Substitutions in a minibinder against a DUF4376 domain-containing protein

The target is a DUF4376 domain-containing protein from Burkholderiaceae.

Target sequence: MGQKYAAYDEQGVITAYYDSVDSLPPPETRIVELTEKEWMDCISQQGWTVVNGGLVAPAQPTAEQMLNQARQAQAAMISAACERAITGGFQSAALGKPHTYPSNSTDQVNLAANVLSSLYPDCPENWTTLQLCADADGNWAYRHHSATQIQQVGTDSKAASMACLTKNADLQALISAAETIAAVQAIQWS

Starting minibinder sequence: FKFKNKDPEFQALAKKYGKGFEFMLFLFNLDPDEMSEEELEDLFLEVVDALRTGDFSFLKRFRMR

Computed backbone of the complex, before any changes:
Amino acid sequence: MGQKYAAYDEQGVITAYYDSVDSLPPPETRIVELTEKEWMDCISQQGWTVVNGGLVAPAQPTAEQMLNQARQAQAAMISAACERAITGGFQSAALGKPHTYPSNSTDQVNLAANVLSSLYPDCPENWTTLQLCADADGNWAYRHHSATQIQQVGTDSKAASMACLTKNADLQALISAAETIAAVQAIQWS
Amino acid sequence: FKFKNKDPEFQALAKKYGKGFEFMLFLFNLDPDEMSEEELEDLFLEVVDALRTGDFSFLKRFRMR
């Protein structure tokens, strides 16, 4: 095996690798000699630099930094799970039996419009609106809802979203308080 | 909830349409104490306009949170 070299720029960033047998560095190239181990280390991990003519290892995260990185990653996973739960539908028995209601962003707009319309002054006594929902067998259809029924669906949608937001807040607090990476990663939405 | 705007025409609208506006704030977790008076009045007038016209497209900017 020939002598290994790293070429580097004025900022100390490694730009190329050379070998005394296979690929000699051009004349006047800024280079540092590498042991075989140093060469393997440089190619295995990004962030090695050259300072004052000497090879410098990438800054390693401290144990505290690694813990905080794990907390941030876990918090993001839990927040995403919360968003999926809020937009994944909810149950309401406003029609007398449990039905499933959709809750993606378009569904939230449609439900809010139906609820607001039911609160219009002088709303007729026999007023109804069509609201998409699924029965217990999973059959989706637009079903008539009275003003009282659609307002109950609105209240139930709020209760469902607040339960998700409360669970998220509780899990985020646990993540923030966990003192090991294993404890952080054990905190799951489910 | 009570608007600070004392204009009689605005207060008449608030008396008539305020229940729907309060329900909207409830549905979308909007805290009136975290909104400026101008933001609240503008949003309220959007609700009134939607109820009068049937055009609820302004709701597209809200999410249940």
């Amino acid at each position: 095996m020939g002598q290994k070299y790293a070429a580097y720029d004025e900022q100390g960033v490694i730009t190329a690798y050379y070998d005394s047998v296979d690929s000699l560095p051009p004349p006047e190239t800024r280079i540092v000699e590498l042991t075989e181990k140093e060469w393997m280390d440089c190619i295995s991990q990004q962030g090695w630099t050259v300072v004052n003519g000497g090879l410098v290892a990438p800054a390693q995260p401290t144990a505290e930094q690694m813990l905080n990185q794990a907390r941030q990653a876990q918090a993001a996973m839990i927040s995403a799970a919360c968003e999926r739960a809020i937009t994944g539908g909810f149950q309401s028995a406003a029609l007398g039996k449990p039905h499933t209601y959709p809750s993606n962003s378009t569904d939230q707009v449609n439900l809010a419009a139906n609820v607001l319309s039911s609160l219009y002054p002088d709303c007729p006594e026999n007023w109804t609106t069509l609201q998409l929902c699924a029965d217990a067998d999973g059959n989706w259809a637009y079903r008539h809802h009275s003003a009282t029924q659609i307002q109950q669906v609105g209240t139930d949608s709020k209760a469902a979203s607040m339960a998700c937001l409360t669970k998220n807040a509780d899990l985020q607090a646990l993540i923030s308080a966990a003192e090991t990476i294993a404890a952080v990663q054990a905190i799951q939405w489910s | 909830f009570k608007f600070k705007n004392k204009d009689p025409e605005f207060q008449a609208l608030a008396k008539k349409y305020g229940k729907g506006f309060e329900f909207m704030l409830f549905l979308f977790n909007l805290d009136p104490d975290e909104m400026s008076e101008e933001e609240l009045e503008d949003l309220f007038l959007e609700v009134v306009d939607a109820l009068r016209t049937g055009d609820f497209s302004f709701l597209k900017r809200f999410r249940m949170r």

All structures and binding outcomes here are model predictions; none has been measured in an assay.

1. K19→F/L27→A is computed to be strongly unfavorable relative to the starting design. In the binder's first helix, K19 only grazes target L119, while L27 rests against target A112, V115 and G154. The variant has no reliable pose. Alanine may leave that small-residue patch unfilled, but the two substitutions cannot be separated here.

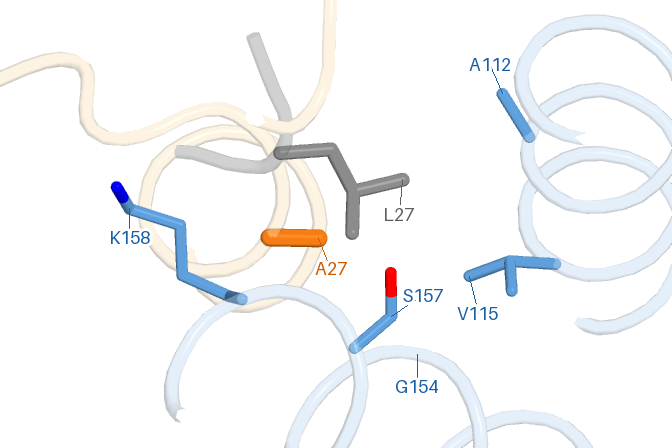
L27→A near target A112, V115 and G154, with the old side chain gray, the new one orange and target residues blue. Each close-up shows one of several predicted models, with close polar atoms joined by dashes; the text counts only contacts that most of the models share.

2. With K16→W/F56→L, binding is much less likely, by the model. Binder K16, in the first helix, lies against target P121, and F56, in the third, covers target A113 and L116. One side chain grows and loses its charge, the other loses its ring, and without a dependable pose either could be responsible.

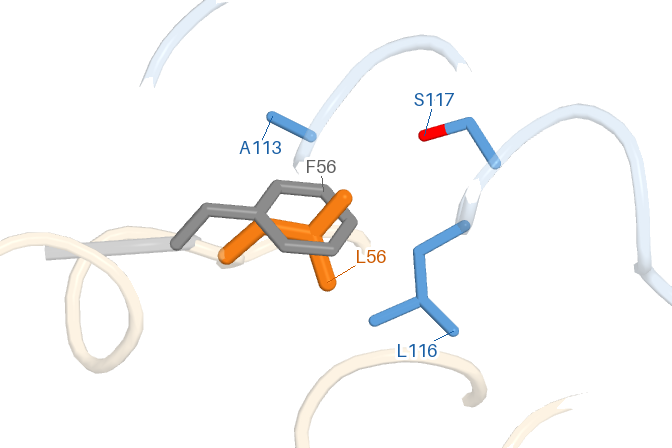
F56→L beside target A113, L116 and S117.

3. F23→M is computed to be favorable, and this design becomes the current lead. The first-helix methionine keeps the phenylalanine's contacts with target V115 and L119, gives up target Q151 and reaches target L116. Binder M24 now meets L116 too. A flexible nonpolar chain probably fits these branched side chains better than a rigid ring does.

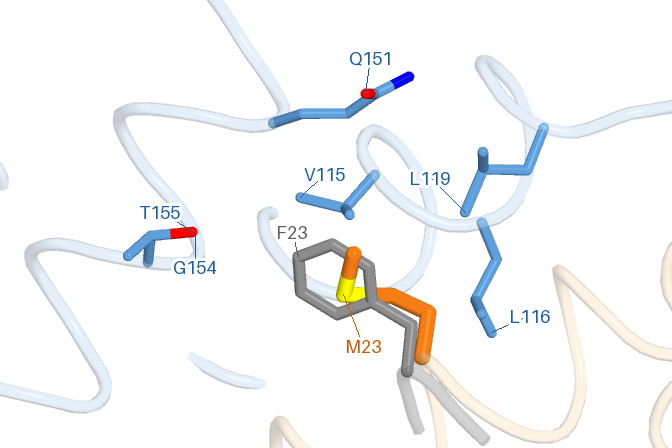
F23→M among target V115, L116, L119 and Q151.

4. The model finds M24→Y/F26→W far less likely to bind than the current lead. Within the first helix, binder M24 touches target L116, and F26 both leans on target K158 and hydrogen-bonds to it through the backbone. Two larger side chains may crowd the interface, although the variant yields no trustworthy pose to show this.

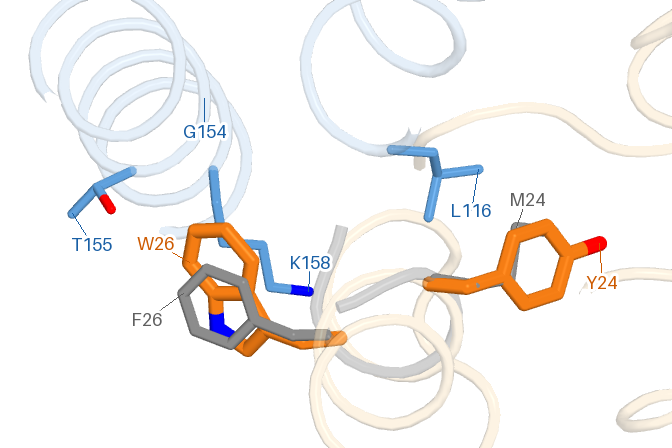
M24→Y/F26→W near target L116 and K158.

5. K16→M on its own is computed to be unfavorable. Methionine lies against target P121 just as lysine does, so the contacts do not explain the decline. The lysine's charge or polarity may matter in a way they do not reveal.

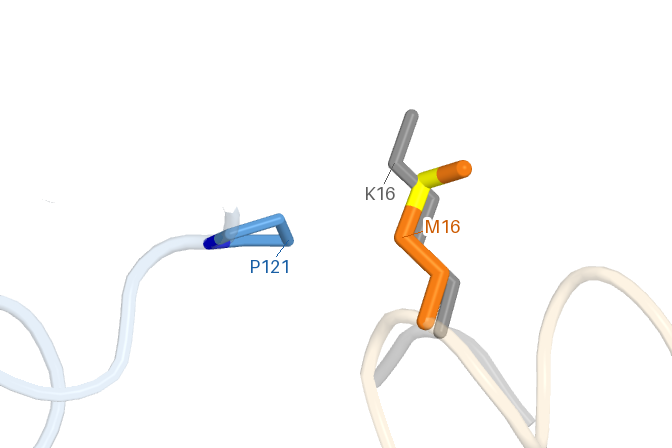
K16→M next to target P121.

6. F26→N/L51→F makes binding less likely, by the model. Binder N26 retains the backbone bond and packing with target K158 and adds a further hydrogen bond to it. In the second helix, F51 adds target L119 to the leucine's partners, L116 and Y120. However, binder Y17 loses target Y120, and binder L59 loses target V109. Gains at the substituted positions may thus come at the expense of fit elsewhere.

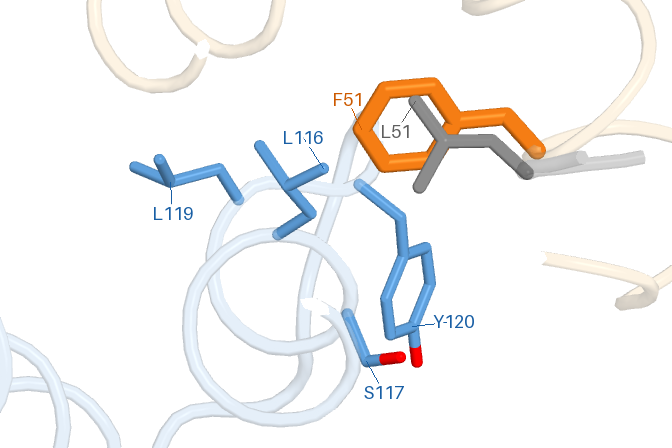
L51→F beside target L116, L119 and Y120.

7. For K16→F/R65→Y, the computed effect is strongly unfavorable. Binder F16 still meets target P121. At the binder's C-terminus, arginine's salt bridge to target E83 and contact with L165 give way to tyrosine packing against target E83, I86, T87 and Q108, while binder N29 hydrogen-bonds to target K158. The lost salt bridge could contribute, but design 5 suggests that replacing K16 is costly in itself.

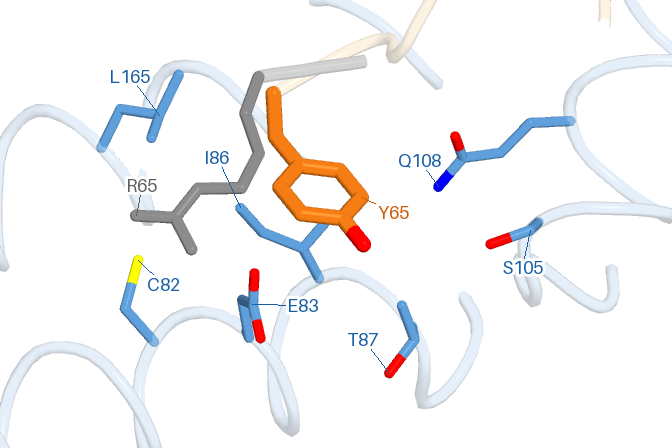
R65→Y among target E83, I86, T87, Q108 and L165.

8. L51→M/R63→Y is more likely to bind, by the model, and is carried forward with M23 as the current lead. Binder M51 keeps target Y120 and exchanges L116 for L119. In the C-terminal loop, Y63 settles against target S105 and Q108, which arginine only brushes, perhaps because a ring offers a broader surface. Binder N29 gains packing with target K158 and M162, binder M64 shifts its packing from target Q108 to S161, and binder Y17 loses target Y120. Neither substitution can be credited alone.

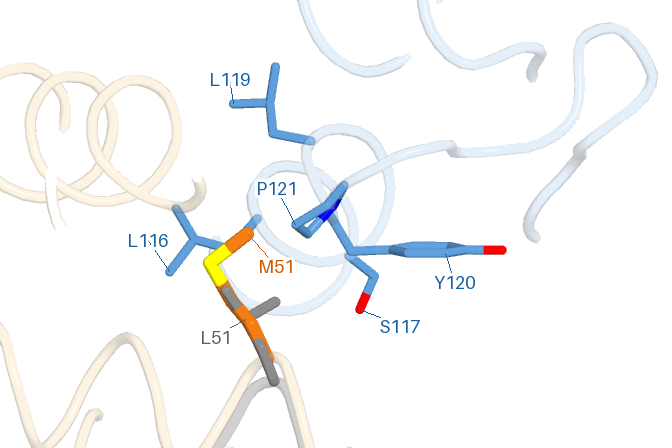
L51→M near target L116, L119 and Y120.

9. F28→Q/L59→Y is computed to be highly unfavorable. In the current lead, first-helix F28 covers target A112, and third-helix L59 sits against target V109, A112, A113 and L116. Both substitutions bring polar groups to a nonpolar surface, and tyrosine adds bulk. These are plausible causes, but the model cannot place the variant with confidence.

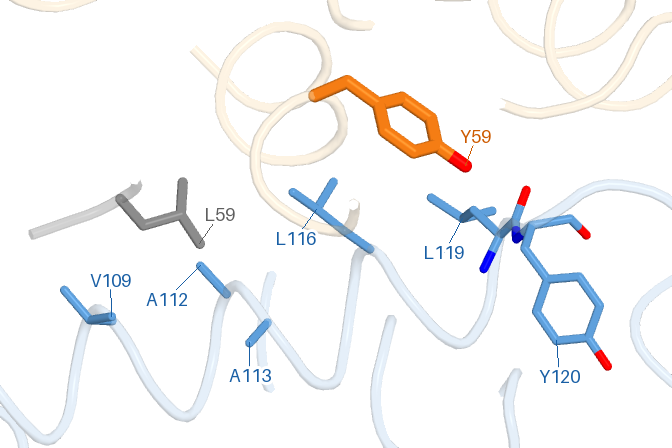
L59→Y, superimposed on the earlier design's pose, near target V109, A112, A113 and L116.

10. L27→N alone leaves the design much less likely to bind, by the model, and no reliable pose emerges. Asparagine is close to leucine in size, but target A112, V115 and G154 offer no side-chain partners for its amide. The site appears to need nonpolar bulk, which would also account for design 1.

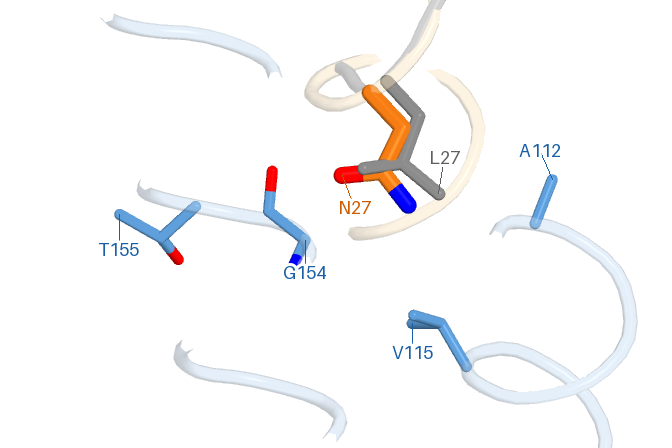
L27→N facing target A112, V115 and G154.

11. The pair G20→E/F56→L is computed to be very unfavorable. Binder G20, in the first helix, lies just within reach of target L116 and L119, where a charged side chain may be hard to accommodate. Binder F56 spans target A113, L116 and S117. The variant's pose is uncertain, and although F56→L recurs from design 2, it is again accompanied by another change.

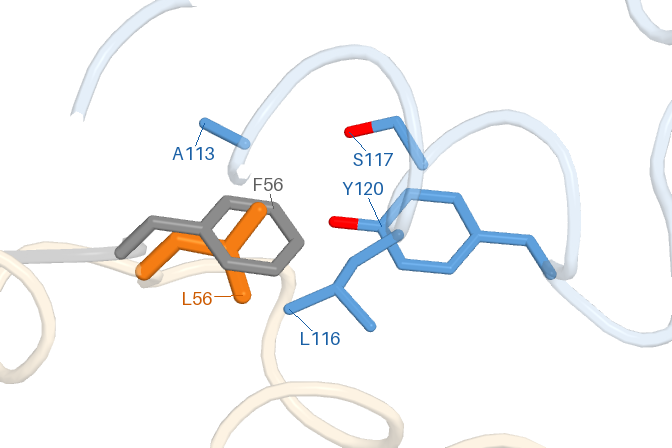
F56→L alongside target A113, L116 and S117.

12. By the model, L27→V/K60→R is far less likely to bind. Binder V27 loses target A112 and V115 and only skims G154 and K158. Target L116 loses binder M23 and gains binder M51. Since third-helix position 60 merely grazes target V109 with either side chain, valine is the likelier cause: it is nonpolar but shorter than leucine, and less suited to a helix.

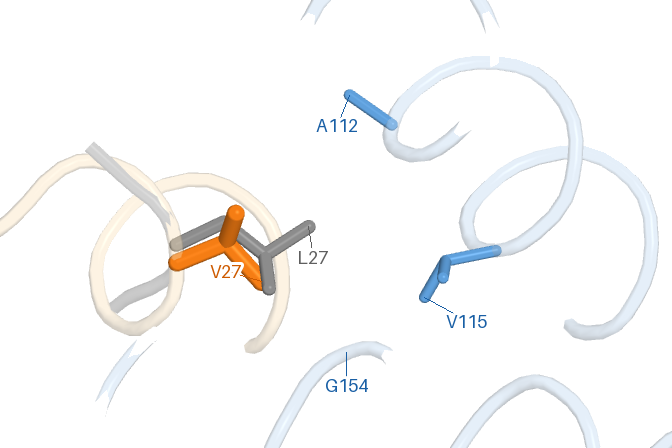
L27→V opposite target A112, V115 and G154.

13. M24→V/F62→A is computed to be markedly unfavorable. Binder V24 keeps target L116, while A62, in the C-terminal loop, loses the phenylalanine's slight contact with target V109. More notably, binder L59 comes away from target A112, A113 and L116. New hydrogen bonds from binder N29 to target K158 and from the binder M51 backbone to target Y120 do not compensate, nor does binder M64 meeting target S105. One or both original residues may help hold L59 in place.

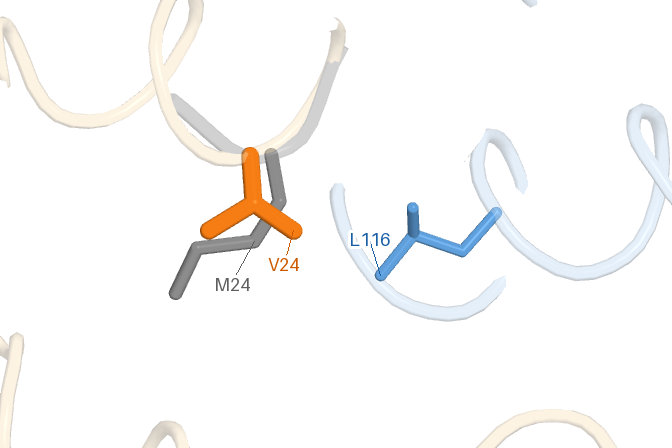
M24→V next to target L116.

14. R65→A is computed to be about neutral, and the current lead stands. Alanine still touches target E83 but cannot form the salt bridge. Binder Y63 now hydrogen-bonds to E83 and reaches target T87, binder Y17 regains target Y120, and binder M64 leaves target S161. The salt bridge seems dispensable here, which points toward K16→F or the added tyrosine as the difficulty in design 7.

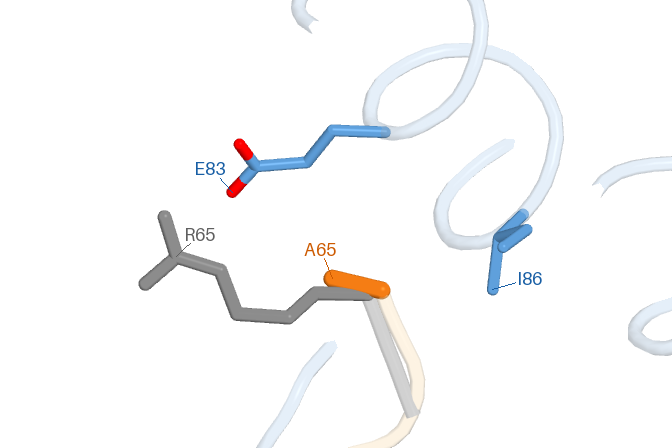
R65→A near target E83 and I86.

15. With N29→D, the design is about as likely to bind as the current lead, by the model, and is not carried forward. This loop residue keeps its packing against target K158 and M162 and adds a salt bridge to K158. The cost of removing water from the two charges may cancel their attraction.

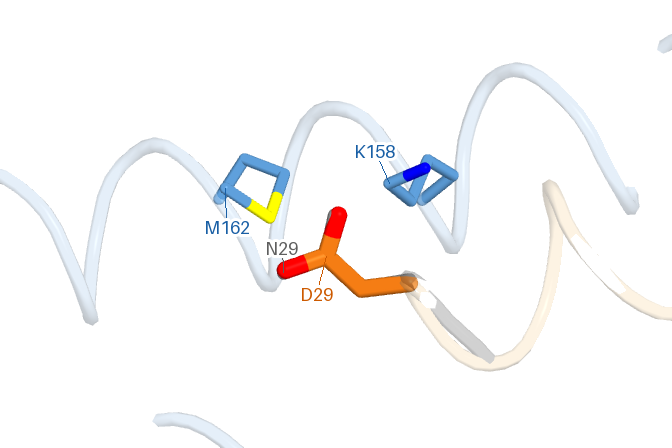
N29→D beside target K158 and M162.

16. K19→Y makes little computed difference, so lysine stays. Tyrosine turns a glancing contact with target L119 into real packing, and binder Y17 recovers target Y120. That a ring is tolerated here further implicates L27→A in design 1.

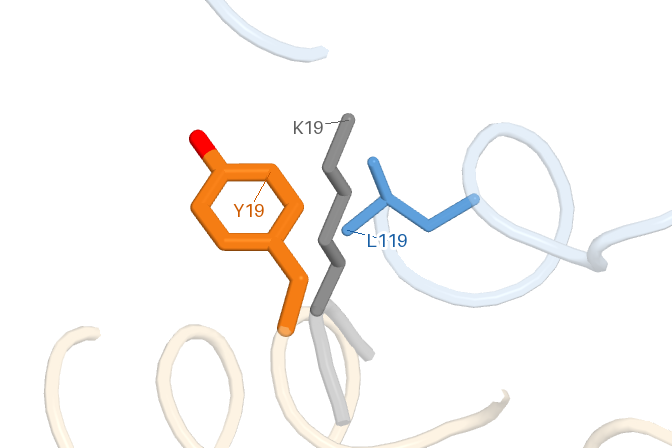
K19→Y next to target L119.

17. M64→I leaves the predicted likelihood of binding essentially unchanged and is not retained. The binder's backbone hydrogen bond to target Q108 persists, while the side chain moves from target S161 to I86. Binder N29 gains a hydrogen bond to target K158, and binder L59 loses target A113 and L116. These changes may offset one another.

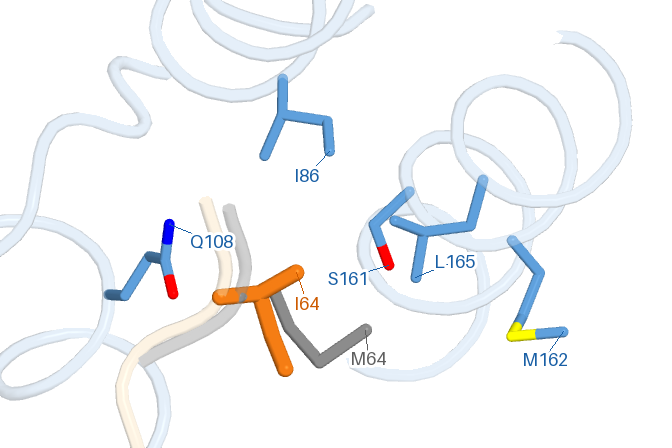
M64→I among target I86, Q108 and S161.

The best design overall is design 8, which carries F23→M/L51→M/R63→Y. By the model, it is far more likely to bind than the starting design, and its interface is predicted with confidence.

Final sequence: FKFKNKDPEFQALAKKYGKGFEMMLFLFNLDPDEMSEEELEDLFLEVVDAMRTGDFSFLKRFYMR

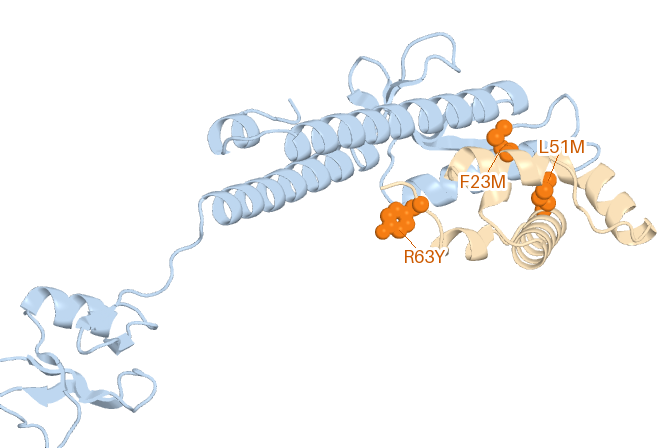
The final complex, with the target pale blue, the binder pale orange and the side chains that differ from the start as orange spheres.

The predictions favor a binder that closely covers the target's largely nonpolar helical face, from V109 to L119, and the adjoining Y120 and P121. The clearest preferences are leucine at binder position 27, against target A112, V115 and G154; methionine over phenylalanine at 23, against target V115, L116 and L119; and lysine over methionine at 16, beside target P121. Binder M51 and Y63 are favored as a pair. Binder M24, F26, F28, F56 and L59 complete the hydrophobic surface and are best kept, as are G20 and F62, though the evidence for each comes only from paired substitutions.

At the margins, the binder backbone at 26 and 64 hydrogen-bonds to target K158 and Q108, and positions 19, 29, 64 and 65 each tolerate the one single substitution examined. Adding a salt bridge to target K158 or removing the one to E83 has little computed effect. The predictions argue most strongly against a shorter or polar side chain at binder position 27 and, more tentatively, against extra bulk or polar groups where the binder meets target A112 and L116.